Designing a minibinder for V-type proton ATPase subunit E

The target was V-type proton ATPase subunit E from Hathewaya, possibly just one domain of it.

Target sequence: MSNLENLTSKILEDSKVKAEEILQKAKEEADKILKQKSDSAEAVKKSFIDKAMAEAESKKARIISNAELKGRNIKLKAKQQVIADVYSKAVEELGNMSAEEFKAYLKNNVESLKLSGGEEIILSEKFKSVIDDNMINELKLVRSNDNREIPEGFIIVCKGIEYNFTFEALVASMKKELEHEVASMLFQ

Starting binder: MRRPPEREVERLREELERSGGPNPDEPVALFFAIMAILTRMFGNGEEVEEFAERFRKSFLEEA

The predicted pose of the binder on its target:
């Protein structure tokens, strides 16, 4: 073998070593890129899961809070309805007063107004027959020509002003005074 | 406003509880409201006592 063949073989071997080094570096760079992409994808996945979990916990807390508020509002509305029933029944029971009790109620309120005389009275249907013309005249009143239906009780019309003595109006005027005590008795 | 009815309200509650009937709280609250309204209407007169007694008896008969 000549010195030329030895030199040629050396050049080929050196080229193989360089080619192998280039391939190894390319493989190492590819592995590095794959690892960086994998780590980046894993971080994005973790961030997405962490955000989804935080959002789920926030939504859960809002659902529970809204349910608690709704429950309190339902309970409050139920309590208010029971209170309203007490007042409605009170109005009904006042409508069941005797003729003598109604006459006393009428007389007391008309006298307390200290009217000049000649004022009009409107009686509810139930009490129209209870109060005769003698009592109307004694109280210095005149039956109104206004045949409108009113809640149980009576109305006095004086100079275009209506004094409402219906039981519904009386109970309504007292609601604020009675509210705390009535609620206390119902819901302790 | 709560002056004379307080004793009568307590008495009604005790009577309803002794009867073993349903929850006395609503009848007691209604009786208190009626007593307060009647006191506004008539003061401490005979009408208050007569009406209240009829009303109280009606609750005890329902029990």
């Amino acid at each position: 073998m000549s010195n030329l063949e030895n030199l040629t073989s050396k050049i080929l071997e050196d080229s193989k070593v360089k080619a192998e080094e280039i391939l190894q570096k390319a493989k190492e760079e590819a592995d590095k890129i794959l690892k960086q992409k994998s780590d980046s994808a894993e971080a994005v996945k973790k961030s997405f899961i962490d955000k989804a979990m935080a959002e789920a916990e926030s939504k859960k807390a809002r659902i529970i809070s809204n349910a608690e508020l709704k429950g309190r509002n339902i309970k409050l509305k139920a309590k208010q309805q029971v209170i309203a029933d007490v007042y409605s029944k009170a109005v009904e029971e006042l409508g069941n007063m005797s003729a003598e009790e109604f006459k006393a109620y009428l007389k007391n309120n008309v006298e307390s107004l200290k009217l000049s005389g000649g004022e009009e009275i409107i009686l509810s249907e139930k009490f129209k027959s209870v109060i005769d013309d003698n009592m109307i005249n004694e109280l210095k009143l005149v039956r109104s020509n206004d045949n409108r239906e009113i809640p149980e009780g009576f109305i006095i019309v004086c100079k275009g002003i209506e004094y409402n003595f219906t039981f519904e109006a009386l109970v309504a005027s007292m609601k604020k005074e009675l509210e705390h005590e009535v609620a206390s008795m119902l819901f302790q | 406003m709560r002056r004379p009815p307080e004793r009568e309200v307590e008495r009604l509650r005790e009577e309803l509880e002794r009867s073993g009937g349903p929850n006395p709280d609503e009848p007691v609250a209604l009786f208190f409201a009626i007593m307060a309204i009647l006191t506004r209407m008539f003061g401490n007169g005979e009408e208050v006592e007569e009406f209240a007694e009829r009303f109280r008896k009606s609750f005890l008969e329902e029990a």

All structures and outcomes here were predicted by a model, and none has been tested experimentally.

Round 1 made four substitutions: R to I at position 2, E to K at 26, A to G at 36 and R to E at 40. Together they were expected to reduce affinity sharply. Position 2 made no lasting contact either way. In the binder's second helix, position 26 traded a salt bridge with the target's K89 for one with D85, glycine at 36 only grazed target L178, and position 40 lost its bridge to target E177. Any of these could have contributed, and the starting design remained the current lead.

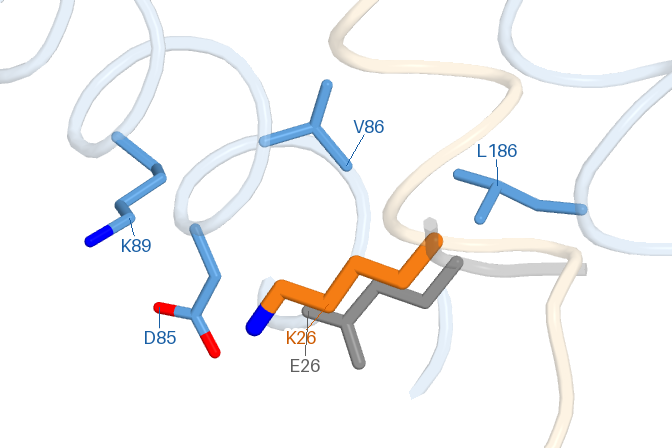
E to K at position 26 near target D85 and K89, with the old side chain gray, the new one orange and target residues blue. Throughout, dashed lines are the polar contacts of just the one model drawn; a bond that most other predictions lack is treated as absent in the text.

Round 2 tried L to M at position 30, which made binding less likely, by the model. Leucine had rested against the target's V86, K89 and A90. Methionine let go of A90, and the salt bridge from binder E26 also disappeared, suggesting that branched leucine fitted better here.

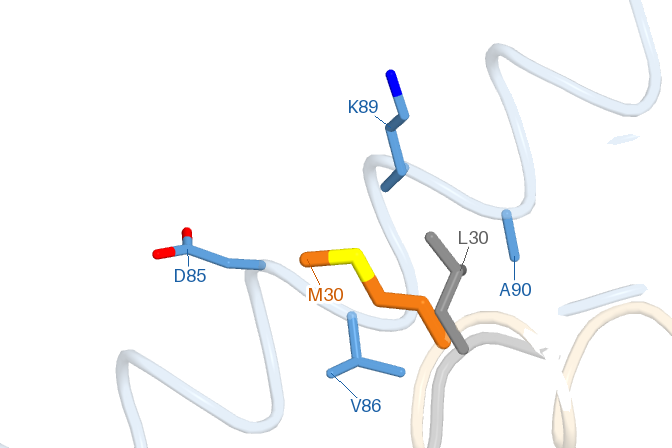
L to M at position 30, with target V86, K89 and A90.

Round 3 combined R to A at position 13, D to S at 25, A to L at 29 and M to I at 41. Predicted affinity fell steeply, and the model could not place the binder reliably. Binder D25 had hydrogen-bonded to target Q188, A29 had touched L186, and M41 had reached M97, Y105, F167 and L170. Shorter, branched isoleucine may not have matched that reach, though its effect was not isolated.

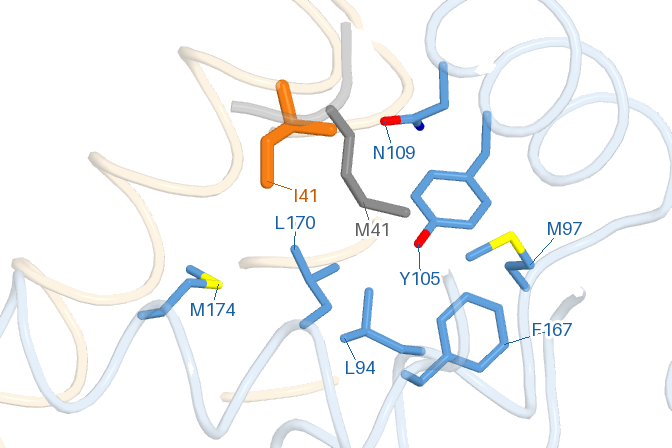
M to I at position 41, with target M97, Y105, F167 and L170.

In round 4, I to Y at position 34 was expected to reduce affinity. This second-helix residue moved from the target's small A90 to E93, while binder M41 lost target F167. The ring may have been too bulky for isoleucine's spot.

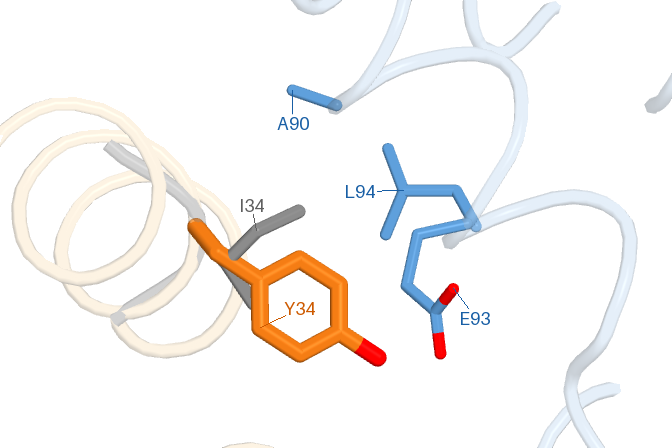
I to Y at position 34, with target A90, E93 and L94.

Round 5 changed R to T at position 2, I to N at 34, M to W at 41 and R to Y at 54. The model rated binding far less likely and found no dependable arrangement. Possible causes included a polar group facing target A90, a large ring in methionine's hydrophobic site, and the removal of the arginine that had paired with target E101.

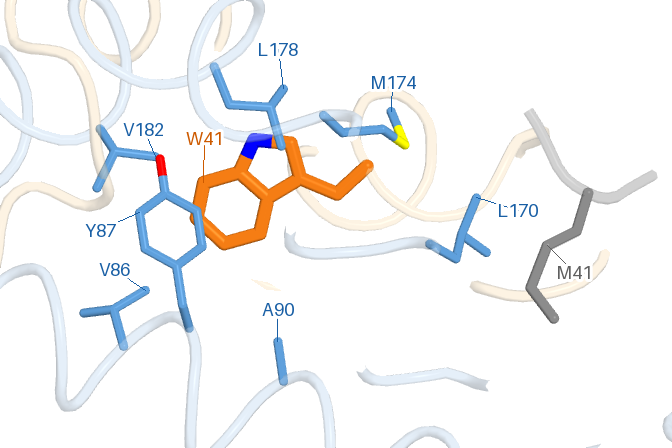
M to W at position 41, overlaid on the earlier pose, with target L170, M174 and L178.

Round 6 substituted I to A at position 37, and expected affinity dropped sharply. Isoleucine had extended from the second helix to the target's L94, L170 and M174. With alanine, the binder's placement became uncertain, probably because this design had too little else filling that hydrophobic surface.

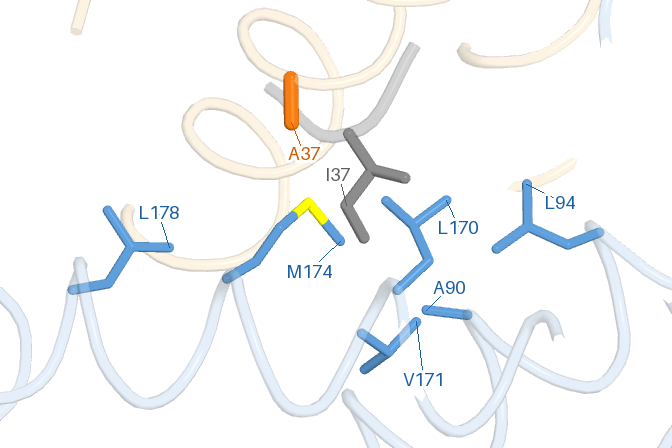
I to A at position 37, with target L94, L170 and M174.

Round 7, F to L at position 55, left predicted affinity about the same. Both side chains lay against target E93 from the binder's third helix, so the ring seemed dispensable. Gains and losses elsewhere may have balanced, and the current lead was kept.

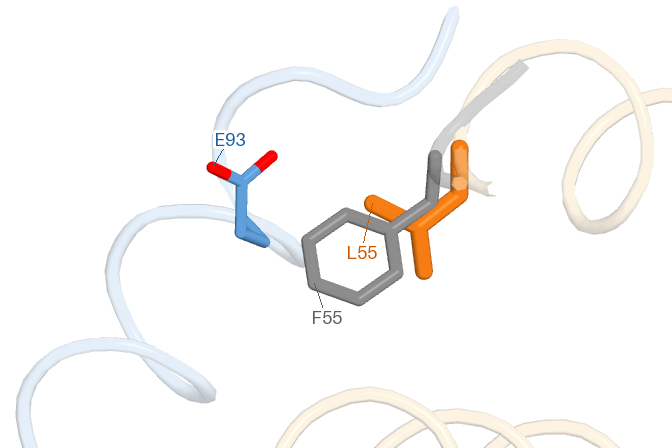
F to L at position 55, beside target E93.

With F to M at position 51 in round 8, the binder was about as likely to bind, by the model. This third-helix position kept its contact with target E101 but lost M97, apparently at little cost. The substitution was not carried forward.

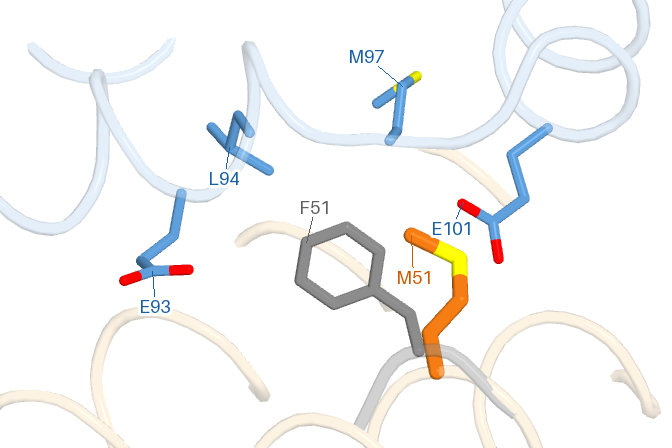
F to M at position 51, with target M97 and E101.

Round 9 brought M to S at position 1, R to I at 2, L to M at 30 and F to H at 42. A large loss of affinity was predicted, with no reliable placement. The first two positions had held no stable contact. Binder F42 had lain against target E101, A104 and Y105, so a more polar histidine may have added to the cost already seen for M30.

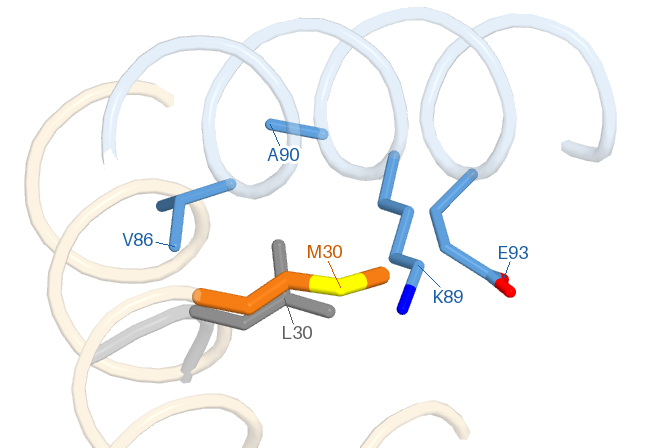
L to M at position 30, with target V86, K89, A90 and E93.

Round 10 tested D to E at position 25, I to Q at 34, I to Y at 37 and F to E at 42. Binding became much less likely, according to the model, which could not settle on a complex. Three hydrophobic side chains in the second helix had become polar or bulkier, and glutamate at 42 could have been repelled by target E101.

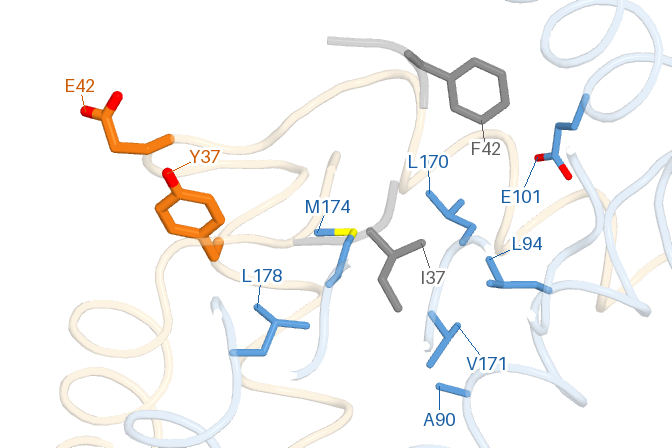
I to Y at position 37 and F to E at 42, overlaid on the earlier pose, with target L94, E101, L170 and M174.

Round 11 made A to G at position 29, L to S at 30, E to D at 47 and F to N at 51. These were expected to reduce affinity greatly, and the binder's position was unresolved. The original residues had touched target L186, V86, A104 and M97, respectively. Every replacement was smaller, plausibly leaving too little nonpolar surface to bury.

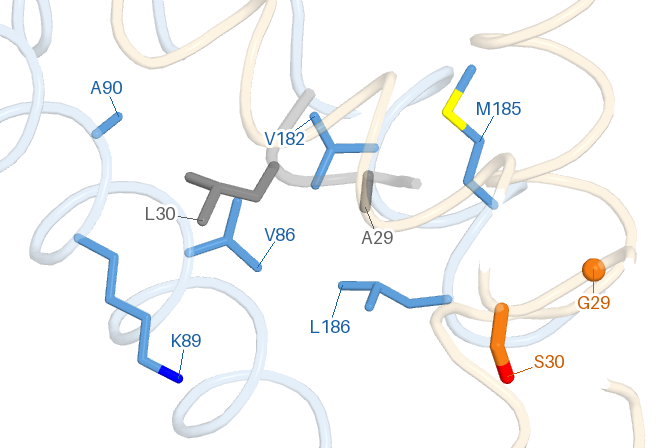
L to S at position 30 and A to G at 29, overlaid on the earlier pose, with target V86, K89, A90 and L186.

In round 12, I to R at position 34 made the design far less likely to bind, by the model. No trustworthy complex emerged. Although the target's acidic E93 was nearby, a long, charged side chain seemed a poor replacement for hydrophobic contact with A90.

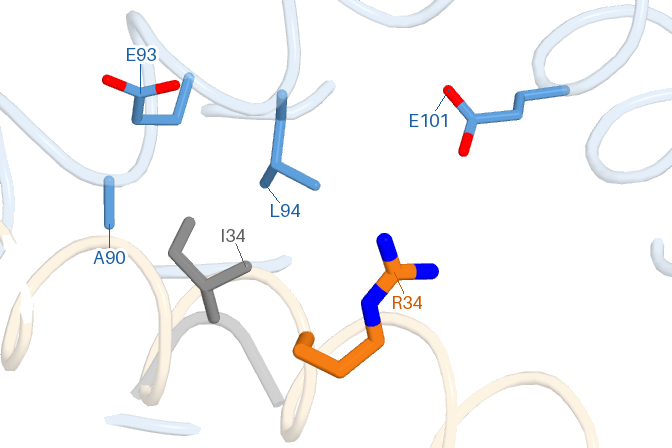
I to R at position 34, with target A90, E93 and L94.

Round 13 combined V to A at position 9, L to M at 30, A to I at 33 and E to R at 47. The set was expected to enhance affinity and became the current lead. In the second helix, A33 had only brushed the target, whereas I33 reached its Y87, A90, V171, L178 and V182. Binder A9 and R47 kept their predecessors' contacts with target M185 and A104, M30 held only K89, and R13 gained a hydrogen bond to the M185 backbone. Filling hydrophobic space at 33 was a plausible explanation, especially as M30 alone had been unfavorable, but no substitution could be credited individually.

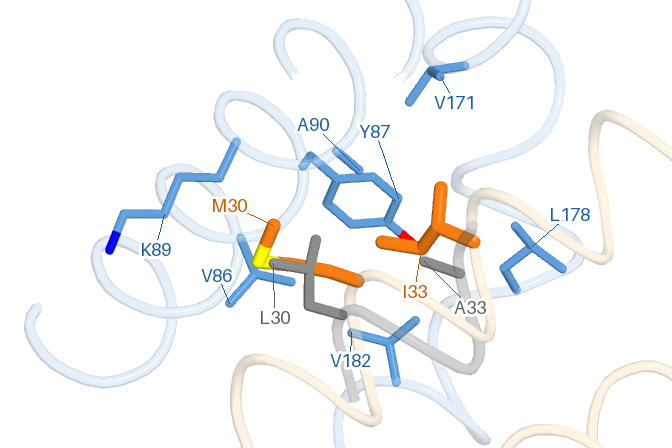
A to I at position 33 and L to M at 30, with target Y87, K89, A90, V171, L178 and V182.

Round 14 applied D to E at position 25, A to E at 29, I to V at 34 and M to L at 41 to that lead. Predicted affinity fell heavily, and the placement was again uncertain. Binder D25 and A29 had both touched target L186, an unpromising partner for added charge. Valine and leucine may also have fallen short where I34 had met target A90, E93 and L94, and M41 had met Y105, N109 and L170.

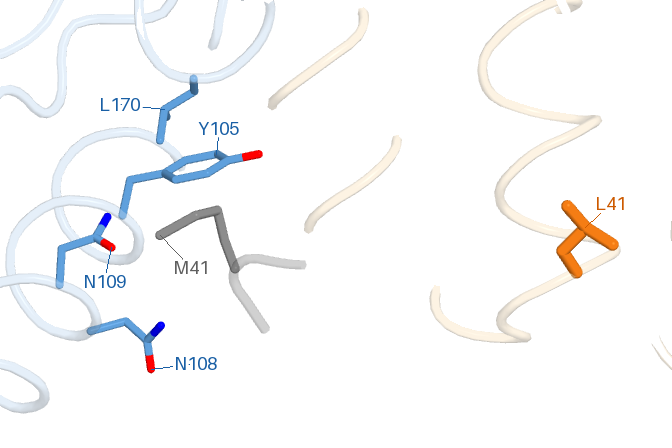
M to L at position 41, overlaid on the earlier pose, with target Y105, N108, N109 and L170.

Round 15 changed I to P at position 33, which was expected to reduce affinity severely. Of isoleucine's target partners, only V182 remained, and binder A9 and R13 lost target M185. Proline lacks the backbone hydrogen that a helix needs, so distortion may have compounded the lost packing.

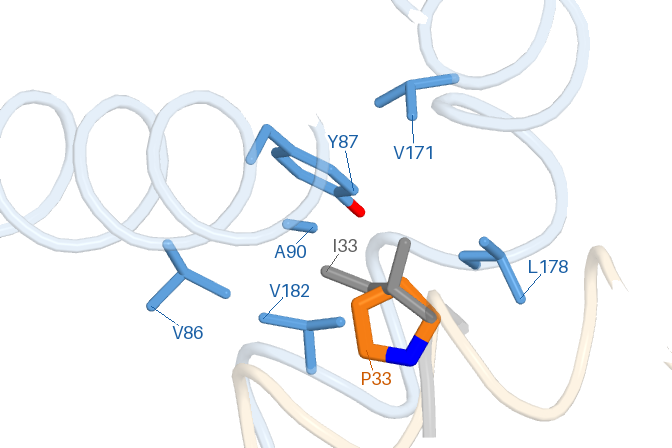
I to P at position 33, with target Y87, A90, V171, L178 and V182.

After I to D at position 34 in round 16, the model judged binding much less likely and offered no reliable complex. Aspartate would have put a negative charge near the target's hydrophobic A90 and L94 and acidic E93. Like tyrosine and arginine, it pointed to a preference for a medium-sized nonpolar residue here.

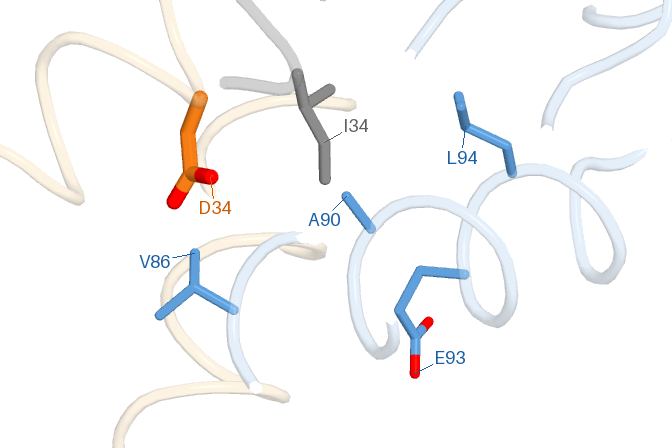
I to D at position 34, with target A90, E93 and L94.

Round 17 revisited I to A at position 37. This time it was expected to enhance affinity, and it became the current lead. Alanine kept target L94 but gave up L170, V171 and M174. Meanwhile, binder R40 picked up L170, and M41 regained M97 and F167. The contrast with round 6 suggested that, with I33 now filling nearby space, a smaller residue at 37 let the helix settle more closely.

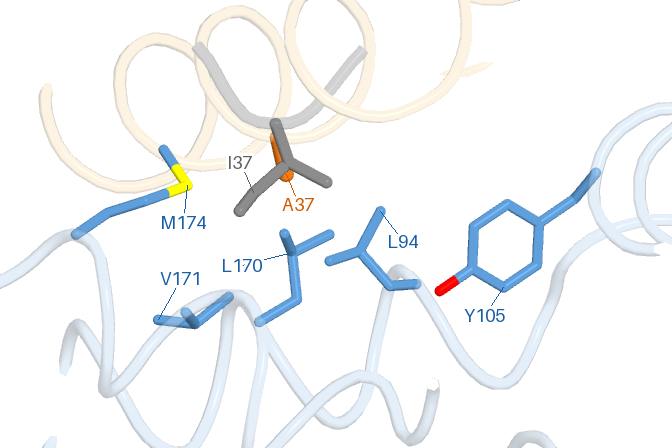
I to A at position 37, with target L94, L170, V171 and M174.

That design was the best overall, with a confidently modelled interface and much higher expected affinity than the start. It carried A9, M30, I33, A37 and R47.

Final binder: MRRPPEREAERLREELERSGGPNPDEPVAMFFIIMAALTRMFGNGERVEEFAERFRKSFLEEA

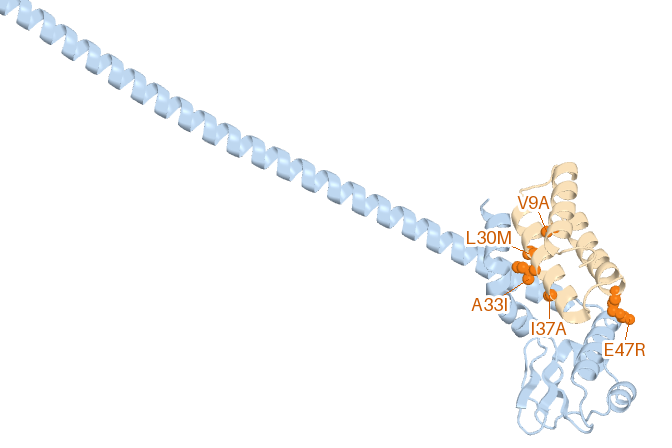
The final complex, with the target pale blue, the binder pale orange and the side chains that differ from the start as orange spheres.

For this target, the predictions favor a hydrophobic face on the binder's second helix. F32 covers target L178, V182 and M185, I33 reaches Y87, A90 and V171, and I34 meets A90 and L94. Further along, flexible M41 lies among target M97, Y105, F167 and L170, with aromatic F42 against A104 and Y105. Size appears best judged across neighbors: the favored design pairs isoleucine at 33 with alanine at 37, while alanine at both fared badly.

Around that core, the favored design pairs binder E26, R40 and R54 with target K89, E177 and E101, although these salt bridges were never tested singly. Positions 51 and 55 tolerate a nonaromatic hydrophobic residue. The predictions argue against charge or a bulky ring at 34, proline at 33, and making several hydrophobic contacts polar at once.